# Reading side-chain substitutions in an antibody Fv against a sugar/nucleoside kinase

The target, a ribokinase-family sugar/nucleoside kinase from Pseudomonadota (possibly one domain of it): MTNDKYDFDKEVNITLSQAKMAILMEICTKIARFGLAPEEEHVLREIESAAESEIDFIFDPDYKSMMESIRSKLRAELDL

The starting Fv: VH: QVQLQESGPGLVAPSQSLSITCTVSGFPLAKLRINWVRQPPGKGLEWLGMILTDGTTLYNSALKSRLSISKDNSKSQVFLKMNSLHTDDTARYYCARFQYLGFDYWGQGTTLTVSS VL: DIVLTQSPASLSASVGETVTITCRASGNIDYFLAWYQQKQGKSPQLLVYSAASRIDGVPSRFSGSGSGTQYSLKINSLQPEDFGSYYCQHVLGPQLTFGGGTKLEIK

This is the structural model for those sequences.
């Protein structure tokens, strides 16, 4: 789909670490509760699916403690 | 489009072993996470275990001593093995894909009856 | 291990009514909850994941909600095709446990 100025179908790539992909997945799980429009739900599903496919530690018994370590390290890097 | 189909022996005697196969088509098995679920007649769903893309397995803790899940990526097949069968193991057995933080594609299931 | 308790175990309702099915977790599951519909004689179908996210093609009359240990599936304006069984599931490892189910019957 295009108009006179833009090709809206042009694909864009984004690179994130596995740690940031796991945080993104958790963001996706939280955002759904805000009553999204159908097109927003569709895009959210694509993002969640992509993020989830890159991380297997979500099935690890220690997942929650791994995520706390990930978040704590990122907070420290941001002086938080 | 992913398709899953279970096949198994149908009828097995108590104390014997079960082997059920999930045949995957429409997408490479090497990139899928496959679960096993059973449902006794008139009862609810019971998760049995999962095999990850790299072959790592998780099992229902109550059944772990009797279960084994394996796969052959080249044949697009996932295998469920269960030892020491009881009549309580009578159920419909499903395989399902893990995607969207859930099981989004299911096979039709295959019925196992454990009877002497 | 997380235990999921669904209520009610069975429910009778008429077409056009609104119903709510609940799923209580024995510990915080942080929105990692899926809802399934199973029509008699059929395989389960995923309706909702992440507590509130609908799968493509699921009508907007289905809405999931909740947080922490308390989750619900609401079905507005029941249609004839909505009758069947509903299951919740905790979807993080190490145990991907299902709830006991709720049977929704026509009144």
């Amino acid at each position: 789909m295009t108009n006179d100025k833009y090709d809206f179908d042009k694909e864009v790539n984004i690179t994130l670490s596995q740690a940031k992909m796991a945080i993104l997945m958790e963001i996706c799980t939280k955002i759904a509760r805000f009553g999204l429009a159908p097109e927003e739900e569709h895009v959210l599903r694509e993002i969640e699916s992509a993020a989830e496919s890159e991380i297997d530690f979500i099935f690890d018994p220690d997942y929650k403690s791994m995520m706390e370590s990930i978040r704590s390290k990122l907070r420290a890097e941001l002086d938080l | 489009q992913v398709q899953l189909q279970e096949s198994g022996p149908g009828l097995v005697a108590p104390s014997q072993s079960l082997s059920i196969t999930c045949t995957v088509s429409g997408f490479p098995l090497a990139k899928l996470r496959i679960n096993w679920v059973r449902q006794p007649p008139g009862k609810g769903l019971e998760w049995l275990g999962m095999i990850l893309t790299d072959g790592t397995t998780l099992y229902n803790s109550a059944l772990k001593s009797r279960l084994s899940i394996s796969k052959d990526n080249s044949k697009s097949q996932v295998f469920l093995k269960m030892n020491s069968l009881h009549t309580d193991d009578t159920a419909r057995y499903y395989c399902a894909r893990f995607q969207y933080l859930g099981f989004d594609y299911w096979g039709q299931g295959t019925t196992l009856t454990v009877s002497s | 291990d997380i235990v999921l308790t669904q209520s009610p175990a069975s429910l009778s309702a008429s077409v056009g009514e609104t119903v709510t099915i609940t799923c209580r977790a024995s510990g915080n599951i942080d929105y990692f909850l899926a809802w399934y519909q199973q029509k008699q004689g059929k395989s389960p179908q995923l309706l909702v994941y992440s507590a509130a996210s609908r799968i493509d093609g699921v009508p907007s009359r289905f809405s999931g909600s909740g947080s922490g240990t308390q989750y619900s599936l609401k079905i507005n304006s029941l249609q004839p095709e909505d009758f069947g069984s509903y299951y919740c599931q905790h979807v993080l490892g190490p145990q991907l446990t299902f709830g006991g189910g709720t049977k929704l019957e026509i009144k």

The site spans helical target residues from M25 to R33, E41 to E54 and Y63 to K64, plus a loop from I55 to P61. It mixes acidic, basic and hydrophobic side chains.

Binder residues carry HC (heavy chain) or LC (light chain) and are numbered sequentially along each chain; unprefixed residues belong to the target. Each variant is built on and compared with the reference, the best design so far. All structures and binding outcomes here come from computation, not experiment.

## 1. HC L58I + LC D30S

Problem: Could HC L58I + LC D30S cost the binder some of its predicted grip?

Solution: No, the modelled grip stays about as before. In CDR-H2, isoleucine rests against F59 just as its isomer leucine does. LC D30, in CDR-L1, only grazes T29 and K64, so serine has little to give up. LC L92 loses contact with I58 at no evident cost.

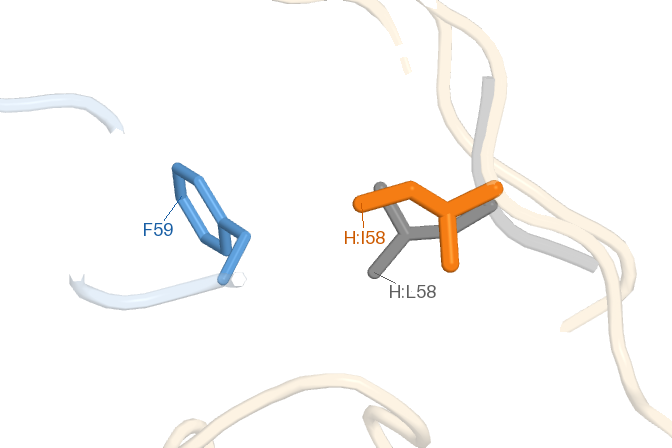
HC L58I beside target F59, with the old side chain gray, the new one orange and target residues blue. Dashes in these pictures mark polar contacts in a single prediction; a bond that most other predictions lack is treated as absent in the text.

## 2. HC L52F + HC Y100F

Problem: Is HC L52F + HC Y100F neutral for predicted binding?

Solution: No, it is predicted to be detrimental. In CDR-H3, HC F100 keeps the tyrosine's contacts with R45, S49 and E52. In CDR-H2, HC L52 lies against D56 and F59, but phenylalanine retains only F59, and HC L58 loses F59. The larger ring may disturb this cluster, though the pair alone cannot settle that.

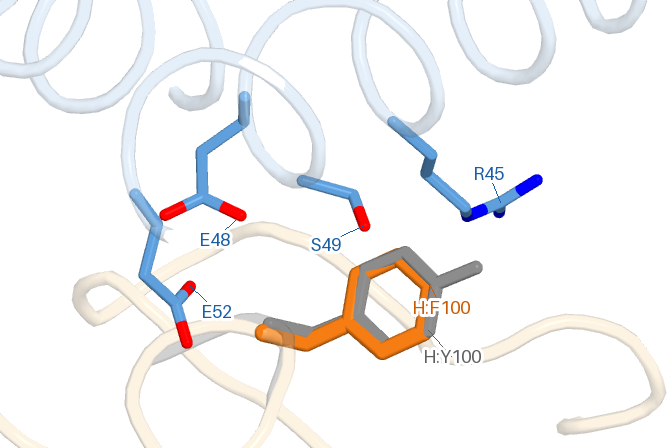
HC Y100F with target R45, E48, S49 and E52.

## 3. HC R33T + HC Y100R

Problem: Do the predictions have HC R33T + HC Y100R favouring binding or disfavouring it?

Solution: Strongly disfavouring it, and no reliable complex emerges. HC R33, in CDR-H1, forms salt bridges with E52 and D56, which short, neutral threonine cannot replace. Arginine at HC 100 would also bring positive charge near R45. Either could be responsible.

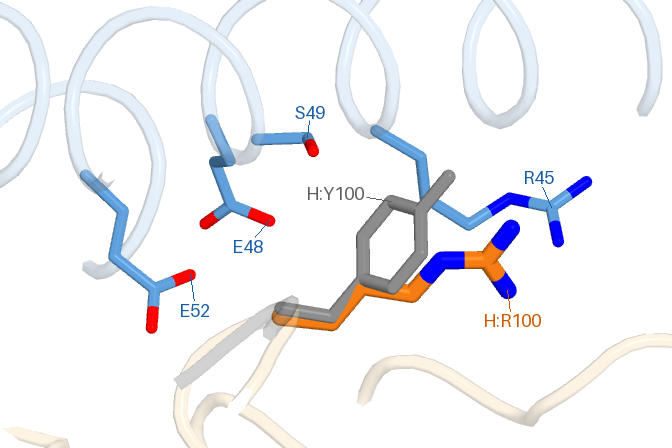
HC Y100R with target R45, E48, S49 and E52.

## 4. HC Y100F

Problem: Does the HC Y100F variant lose or gain predicted affinity relative to the reference?

Solution: Neither. The ring still lies against R45 and S49, and the backbone still hydrogen-bonds to E52, so the hydroxyl appears dispensable. This points to HC L52F, alone or in combination, as the liability in variant 2.

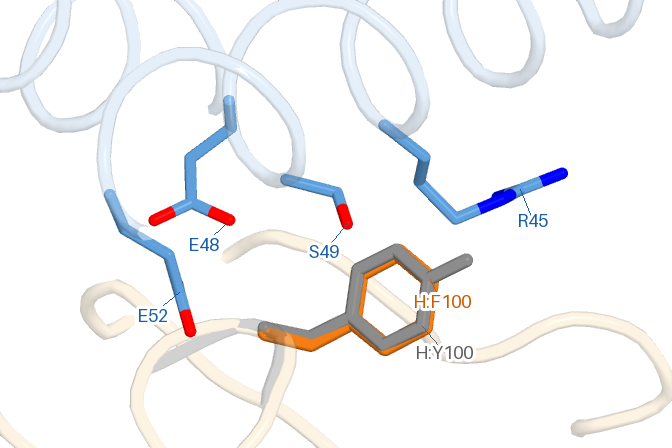
HC Y100F among target R45, E48, S49 and E52.

## 5. HC M50N + HC L101T

Problem: Does HC M50N + HC L101T give better predicted affinity than the reference has?

Solution: No, far poorer, with no dependable placement on the target. HC M50, in CDR-H2, touches F59, while HC L101, in CDR-H3, nestles against M25, E48 and E52. Both replacements are smaller and more polar, so lost hydrophobic packing at either position is a plausible cause.

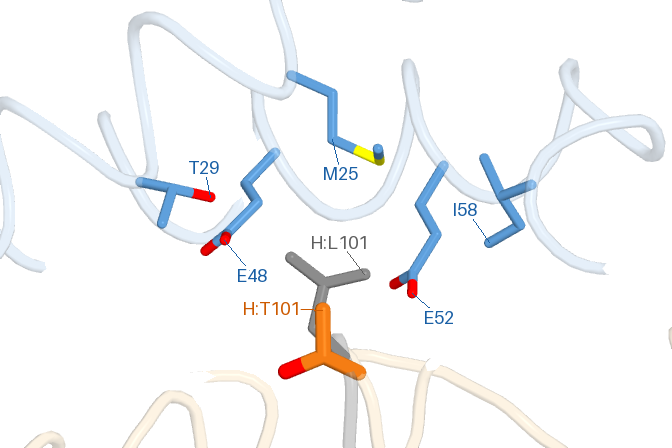
HC L101T with target M25, T29, E48, E52 and I58.

## 6. HC L52W + LC Y49I

Problem: Is HC L52W + LC Y49I expected to increase affinity?

Solution: No; a large decrease is expected, and the binding mode becomes uncertain. Tryptophan may crowd the space HC L52 occupies beside D56 and F59. Isoleucine also replaces a framework ring that lies against R45 and E48, and the two effects cannot be separated.

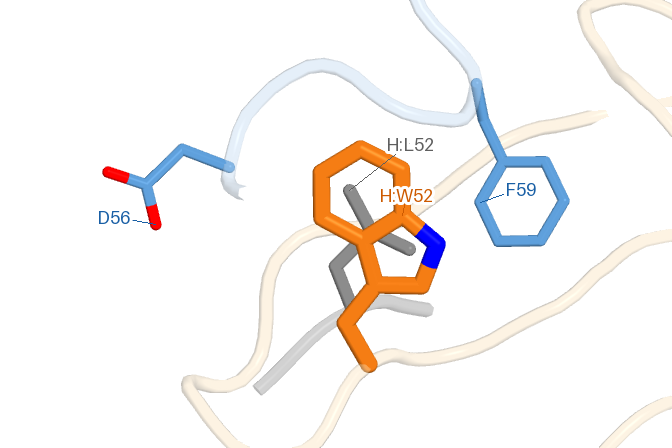
HC L52W with target D56 and F59.

## 7. LC Y31R + LC I55V

Problem: Could LC Y31R + LC I55V loosen the modelled grip?

Solution: No, it is predicted to hold about steady. In CDR-L1, arginine gives up the tyrosine's K30 contact and hydrogen bond to R33. It still lies along T29 and R33 and bonds to the T29 backbone, which may compensate. In CDR-L2, LC V55 merely brushes R45, as isoleucine does.

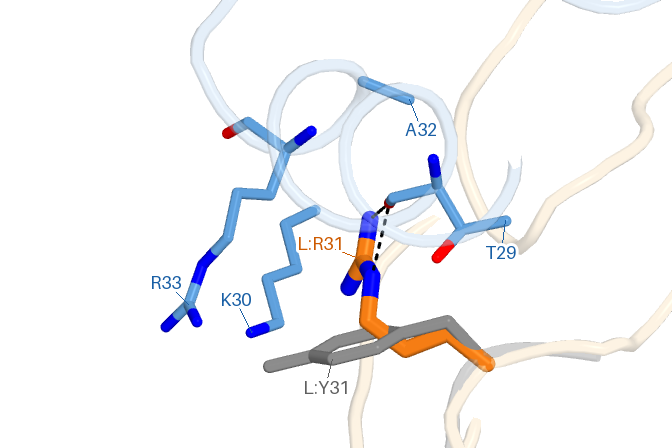
LC Y31R with target T29, K30, A32 and R33.

## 8. HC R33H + HC L101K

Problem: Is HC R33H + HC L101K a neutral change for computed binding?

Solution: No, it is predicted to be highly detrimental, leaving no trustworthy structure. Histidine is shorter than HC R33 and mostly uncharged, a poor partner for E52 and D56. Lysine at HC 101 might suit the nearby glutamates, but puts a charge where leucine meets M25. Either may contribute.

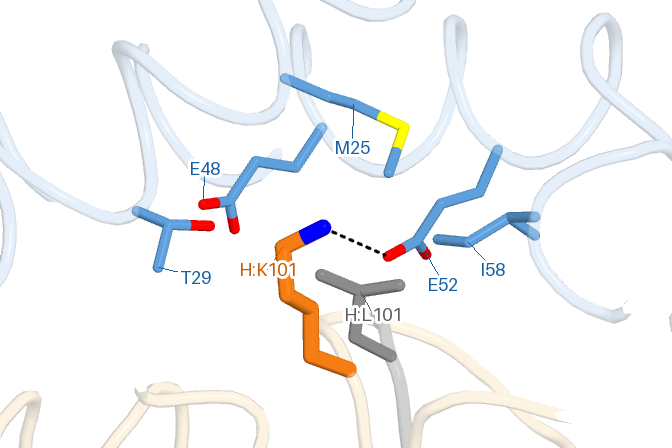
HC L101K with target M25, T29, E48, E52 and I58.

## 9. HC L52F + LC S53R

Problem: Is HC L52F + LC S53R predicted to favour binding or disfavour it?

Solution: To disfavour it strongly, with no settled docking arrangement. LC S53, in CDR-L2, only skims A32 and L44, and arginine adds bulk and charge there. Suspicion also falls on HC 52, since every variant so far with an aromatic ring there fares worse.

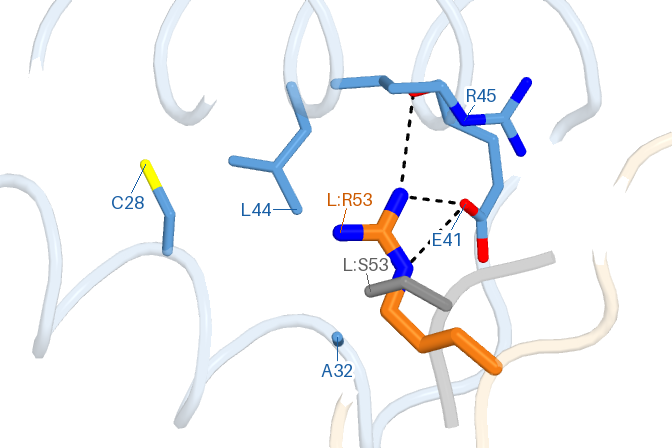
LC S53R with target C28, A32, E41, L44 and R45.

## 10. LC P94N

Problem: Does the LC P94N variant lose or gain predicted affinity?

Solution: It gains. This CDR-L3 position keeps its P61 contact and adds a backbone-to-backbone hydrogen bond with F59. Proline has no amide hydrogen and restricts the backbone, so its removal may be what permits the bond. HC R33 gains a bond to the I55 backbone but loses its E52 salt bridge, and HC Q99 releases S53. This variant becomes the reference.

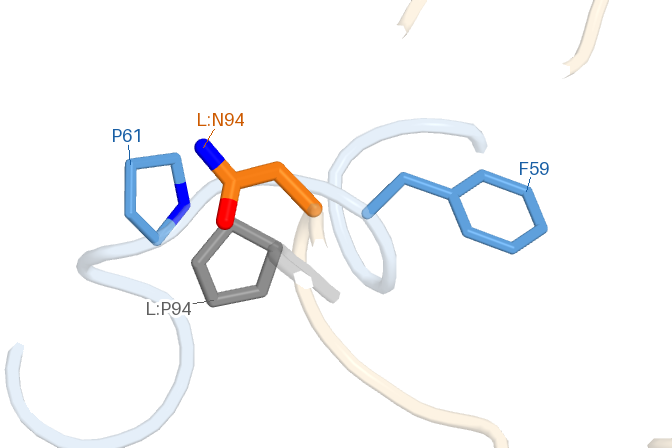
LC P94N with target F59 and P61.

## 11. LC S53R

Problem: Does LC S53R improve on the new reference's predicted affinity?

Solution: No, it is about equal. Arginine reaches the C28 backbone and leans on A32, but LC Y49 loses E48 and LC R54 loses its E41 salt bridge, perhaps an even trade. Although the reference has changed, this tolerance further implicates HC L52F in variant 9.

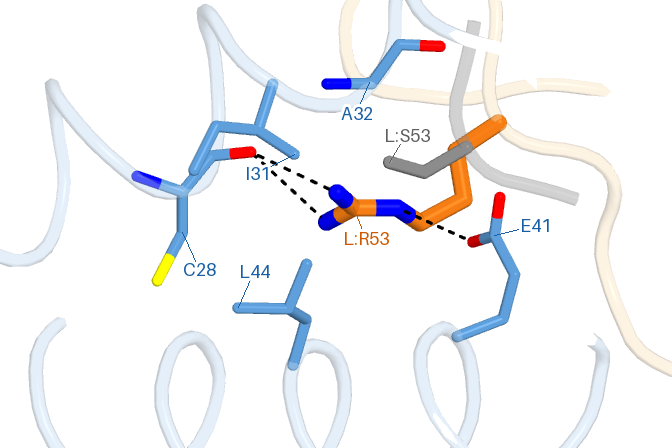
LC S53R with target C28, I31, A32, E41 and L44.

## 12. LC D56Q

Problem: Is LC D56Q expected to increase affinity?

Solution: No; little change is expected. The CDR-L2 aspartate forms a salt bridge with R45, whereas glutamine only grazes H42 and R45. The bridge appears to add little, perhaps because water competes for both charges.

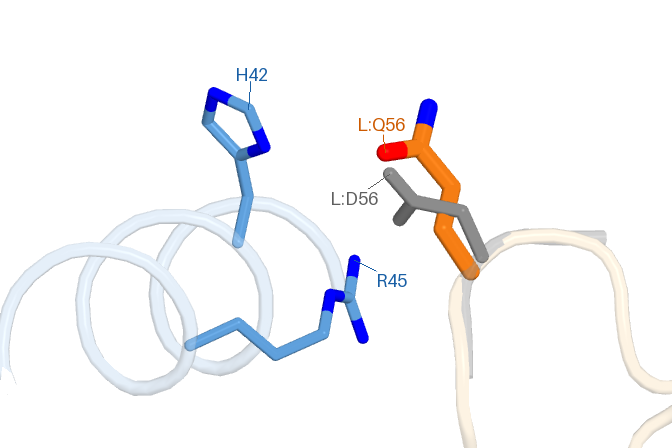
LC D56Q with target H42 and R45.

## 13. HC Q99N + LC Y49N

Problem: Could HC Q99N + LC Y49N cost the binder some predicted grip?

Solution: No, the modelled grip tightens. In CDR-H3, the shorter amide keeps the hydrogen bond to S49. LC N49 largely relinquishes the tyrosine's packing against R45 and E48, while its neighbours engage: LC S53 hydrogen-bonds to R45, LC I55 rests against it, and LC D56 bonds to H42. Removing the ring may let CDR-L2 settle closer, but neither substitution is tested alone. Both enter the reference.

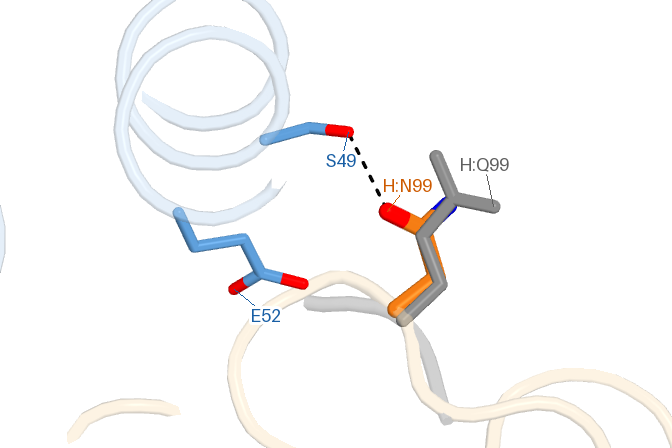
HC Q99N with target S49 and E52.

## 14. LC R54D + LC N94I

Problem: Is LC R54D + LC N94I neutral for predicted binding?

Solution: No, it is predicted to be very detrimental. LC I94 touches D60 and P61 but lacks the backbone bond to F59, so simply replacing proline may not suffice. In CDR-L2, LC D54 keeps the backbone bond to R45 but reverses the charge near acidic E41. Either substitution, or both, could explain the drop.

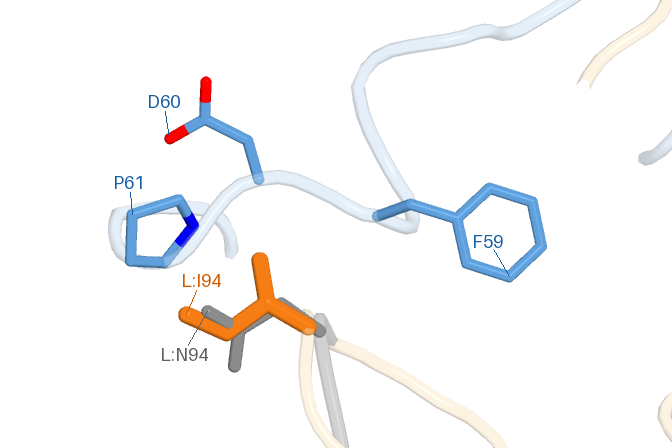
LC N94I with target F59, D60 and P61.

## 15. HC R33Y + LC D56T

Problem: Does HC R33Y + LC D56T favour or disfavour modelled binding?

Solution: It disfavours it strongly in the model. HC Y33 touches F59 and bonds to the S53 backbone, but lacks arginine's D56 salt bridge and bonds to the E52 and I55 backbones. HC L52 and HC F98 also lose contacts, and LC T56 gives up H42 and R45. Since variant 12 tolerates losing the R45 bridge, HC R33Y is the likelier cause.

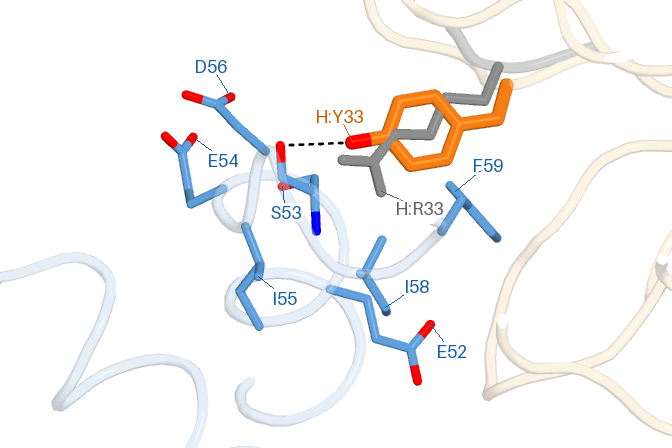
HC R33Y with target E52, S53, E54, I55, D56, I58 and F59.

## 16. LC L92F

Problem: Relative to the reference, does LC L92F lose or gain predicted affinity?

Solution: Neither. In CDR-L3, the ring keeps Y63 and exchanges I58 for K64. LC D30 gains a salt bridge with K64, and LC F32 reaches E26 and Y63. The contacts do not explain why these additions bring no benefit.

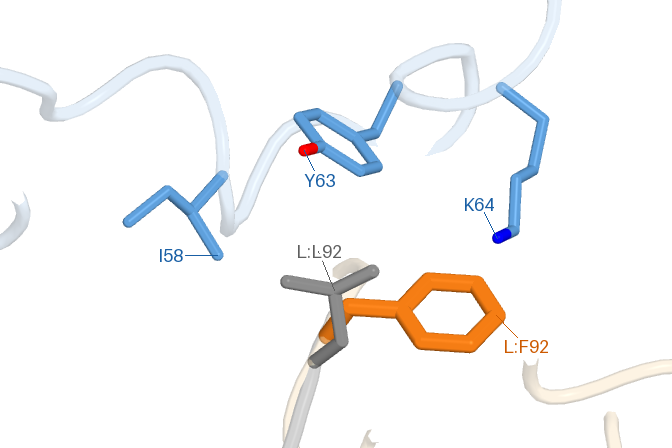
LC L92F with target I58, Y63 and K64.

## 17. HC F98Y + HC L101D

Problem: Does HC F98Y + HC L101D give better predicted affinity than the reference has?

Solution: No, poorer. HC D101 keeps the backbone bond to E52 and adds a hydrogen bond to T29, but abandons M25 and sits near negatively charged E48 and E52. Repulsion and lost packing are plausible costs. HC Y98, also in CDR-H3, keeps F59 but loses E52, and may share responsibility.

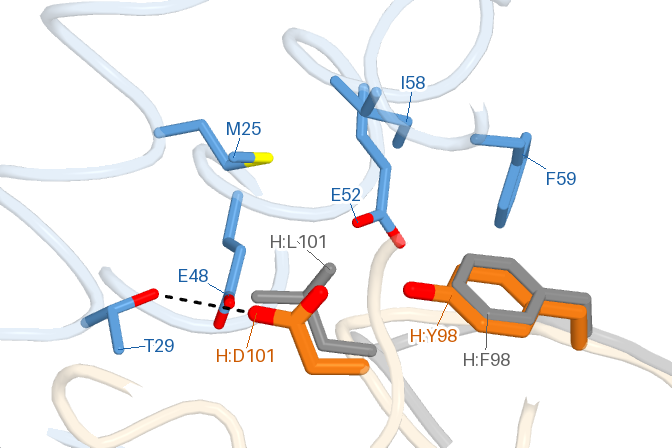
HC L101D and HC F98Y with target M25, T29, E48, E52, I58 and F59.

## 18. HC D54R + LC I55N

Problem: Is HC D54R + LC I55N expected to increase affinity?

Solution: No; essentially no change is expected. In CDR-H2, arginine removes a like-charge approach to D56 but finds no lasting partner. LC N55 replaces packing against R45 with a hydrogen bond. LC N49 also bonds to R45 and LC R54 regains E41, while LC D56 loses H42 and R45, so gains and losses may cancel.

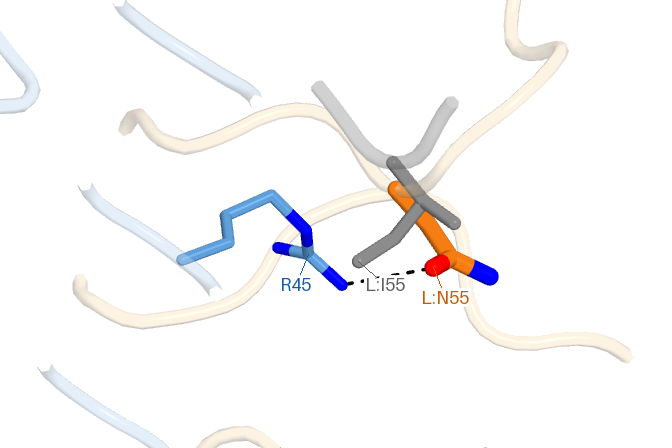
LC I55N with target R45.

## The best design

Variant 13 is the best overall, carrying LC P94N + HC Q99N + LC Y49N. Its predicted binding is far better than that of the starting Fv, and its modelled interface is moderately confident.

Final sequence: VH: QVQLQESGPGLVAPSQSLSITCTVSGFPLAKLRINWVRQPPGKGLEWLGMILTDGTTLYNSALKSRLSISKDNSKSQVFLKMNSLHTDDTARYYCARFNYLGFDYWGQGTTLTVSS VL: DIVLTQSPASLSASVGETVTITCRASGNIDYFLAWYQQKQGKSPQLLVNSAASRIDGVPSRFSGSGSGTQYSLKINSLQPEDFGSYYCQHVLGNQLTFGGGTKLEIK

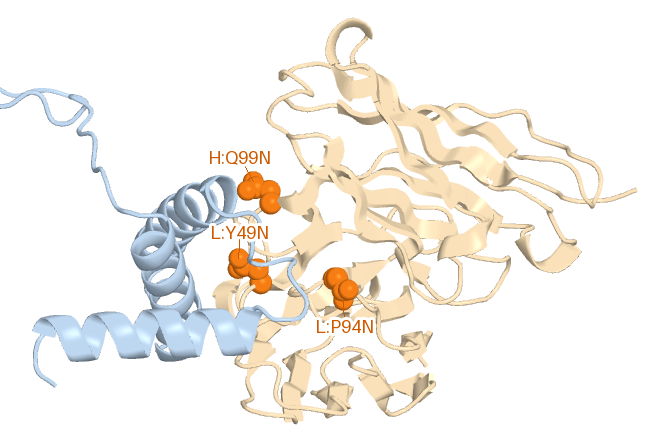
The whole final complex, with the target pale blue, the binder pale orange and side chains that differ from the start as orange spheres.

## What this target wants

The predictions favour arginine at HC 33, facing D56 and the backbones of E52 and I55, and leucine at HC 101, against M25, E48 and E52. They favour hydrophobic packing around F59 from HC M50, HC L52, HC F98 and leucine or isoleucine at HC 58. Tyrosine and phenylalanine serve equally at HC 100.

Asparagine is favoured at LC 94, where the backbone pairs with F59; this is the only gain traced to a single substitution. Asparagines at HC 99 and LC 49 are favoured together, with CDR-L2 gathered around R45. LC positions 30, 31, 53, 55, 56 and 92 accept at least some change without predicted benefit.

The predictions argue against replacing HC R33, placing aromatic rings at HC 52, putting polar or charged side chains at HC 101, and combining LC R54D + LC N94I. These warnings rest on paired substitutions, so each position's share remains an inference.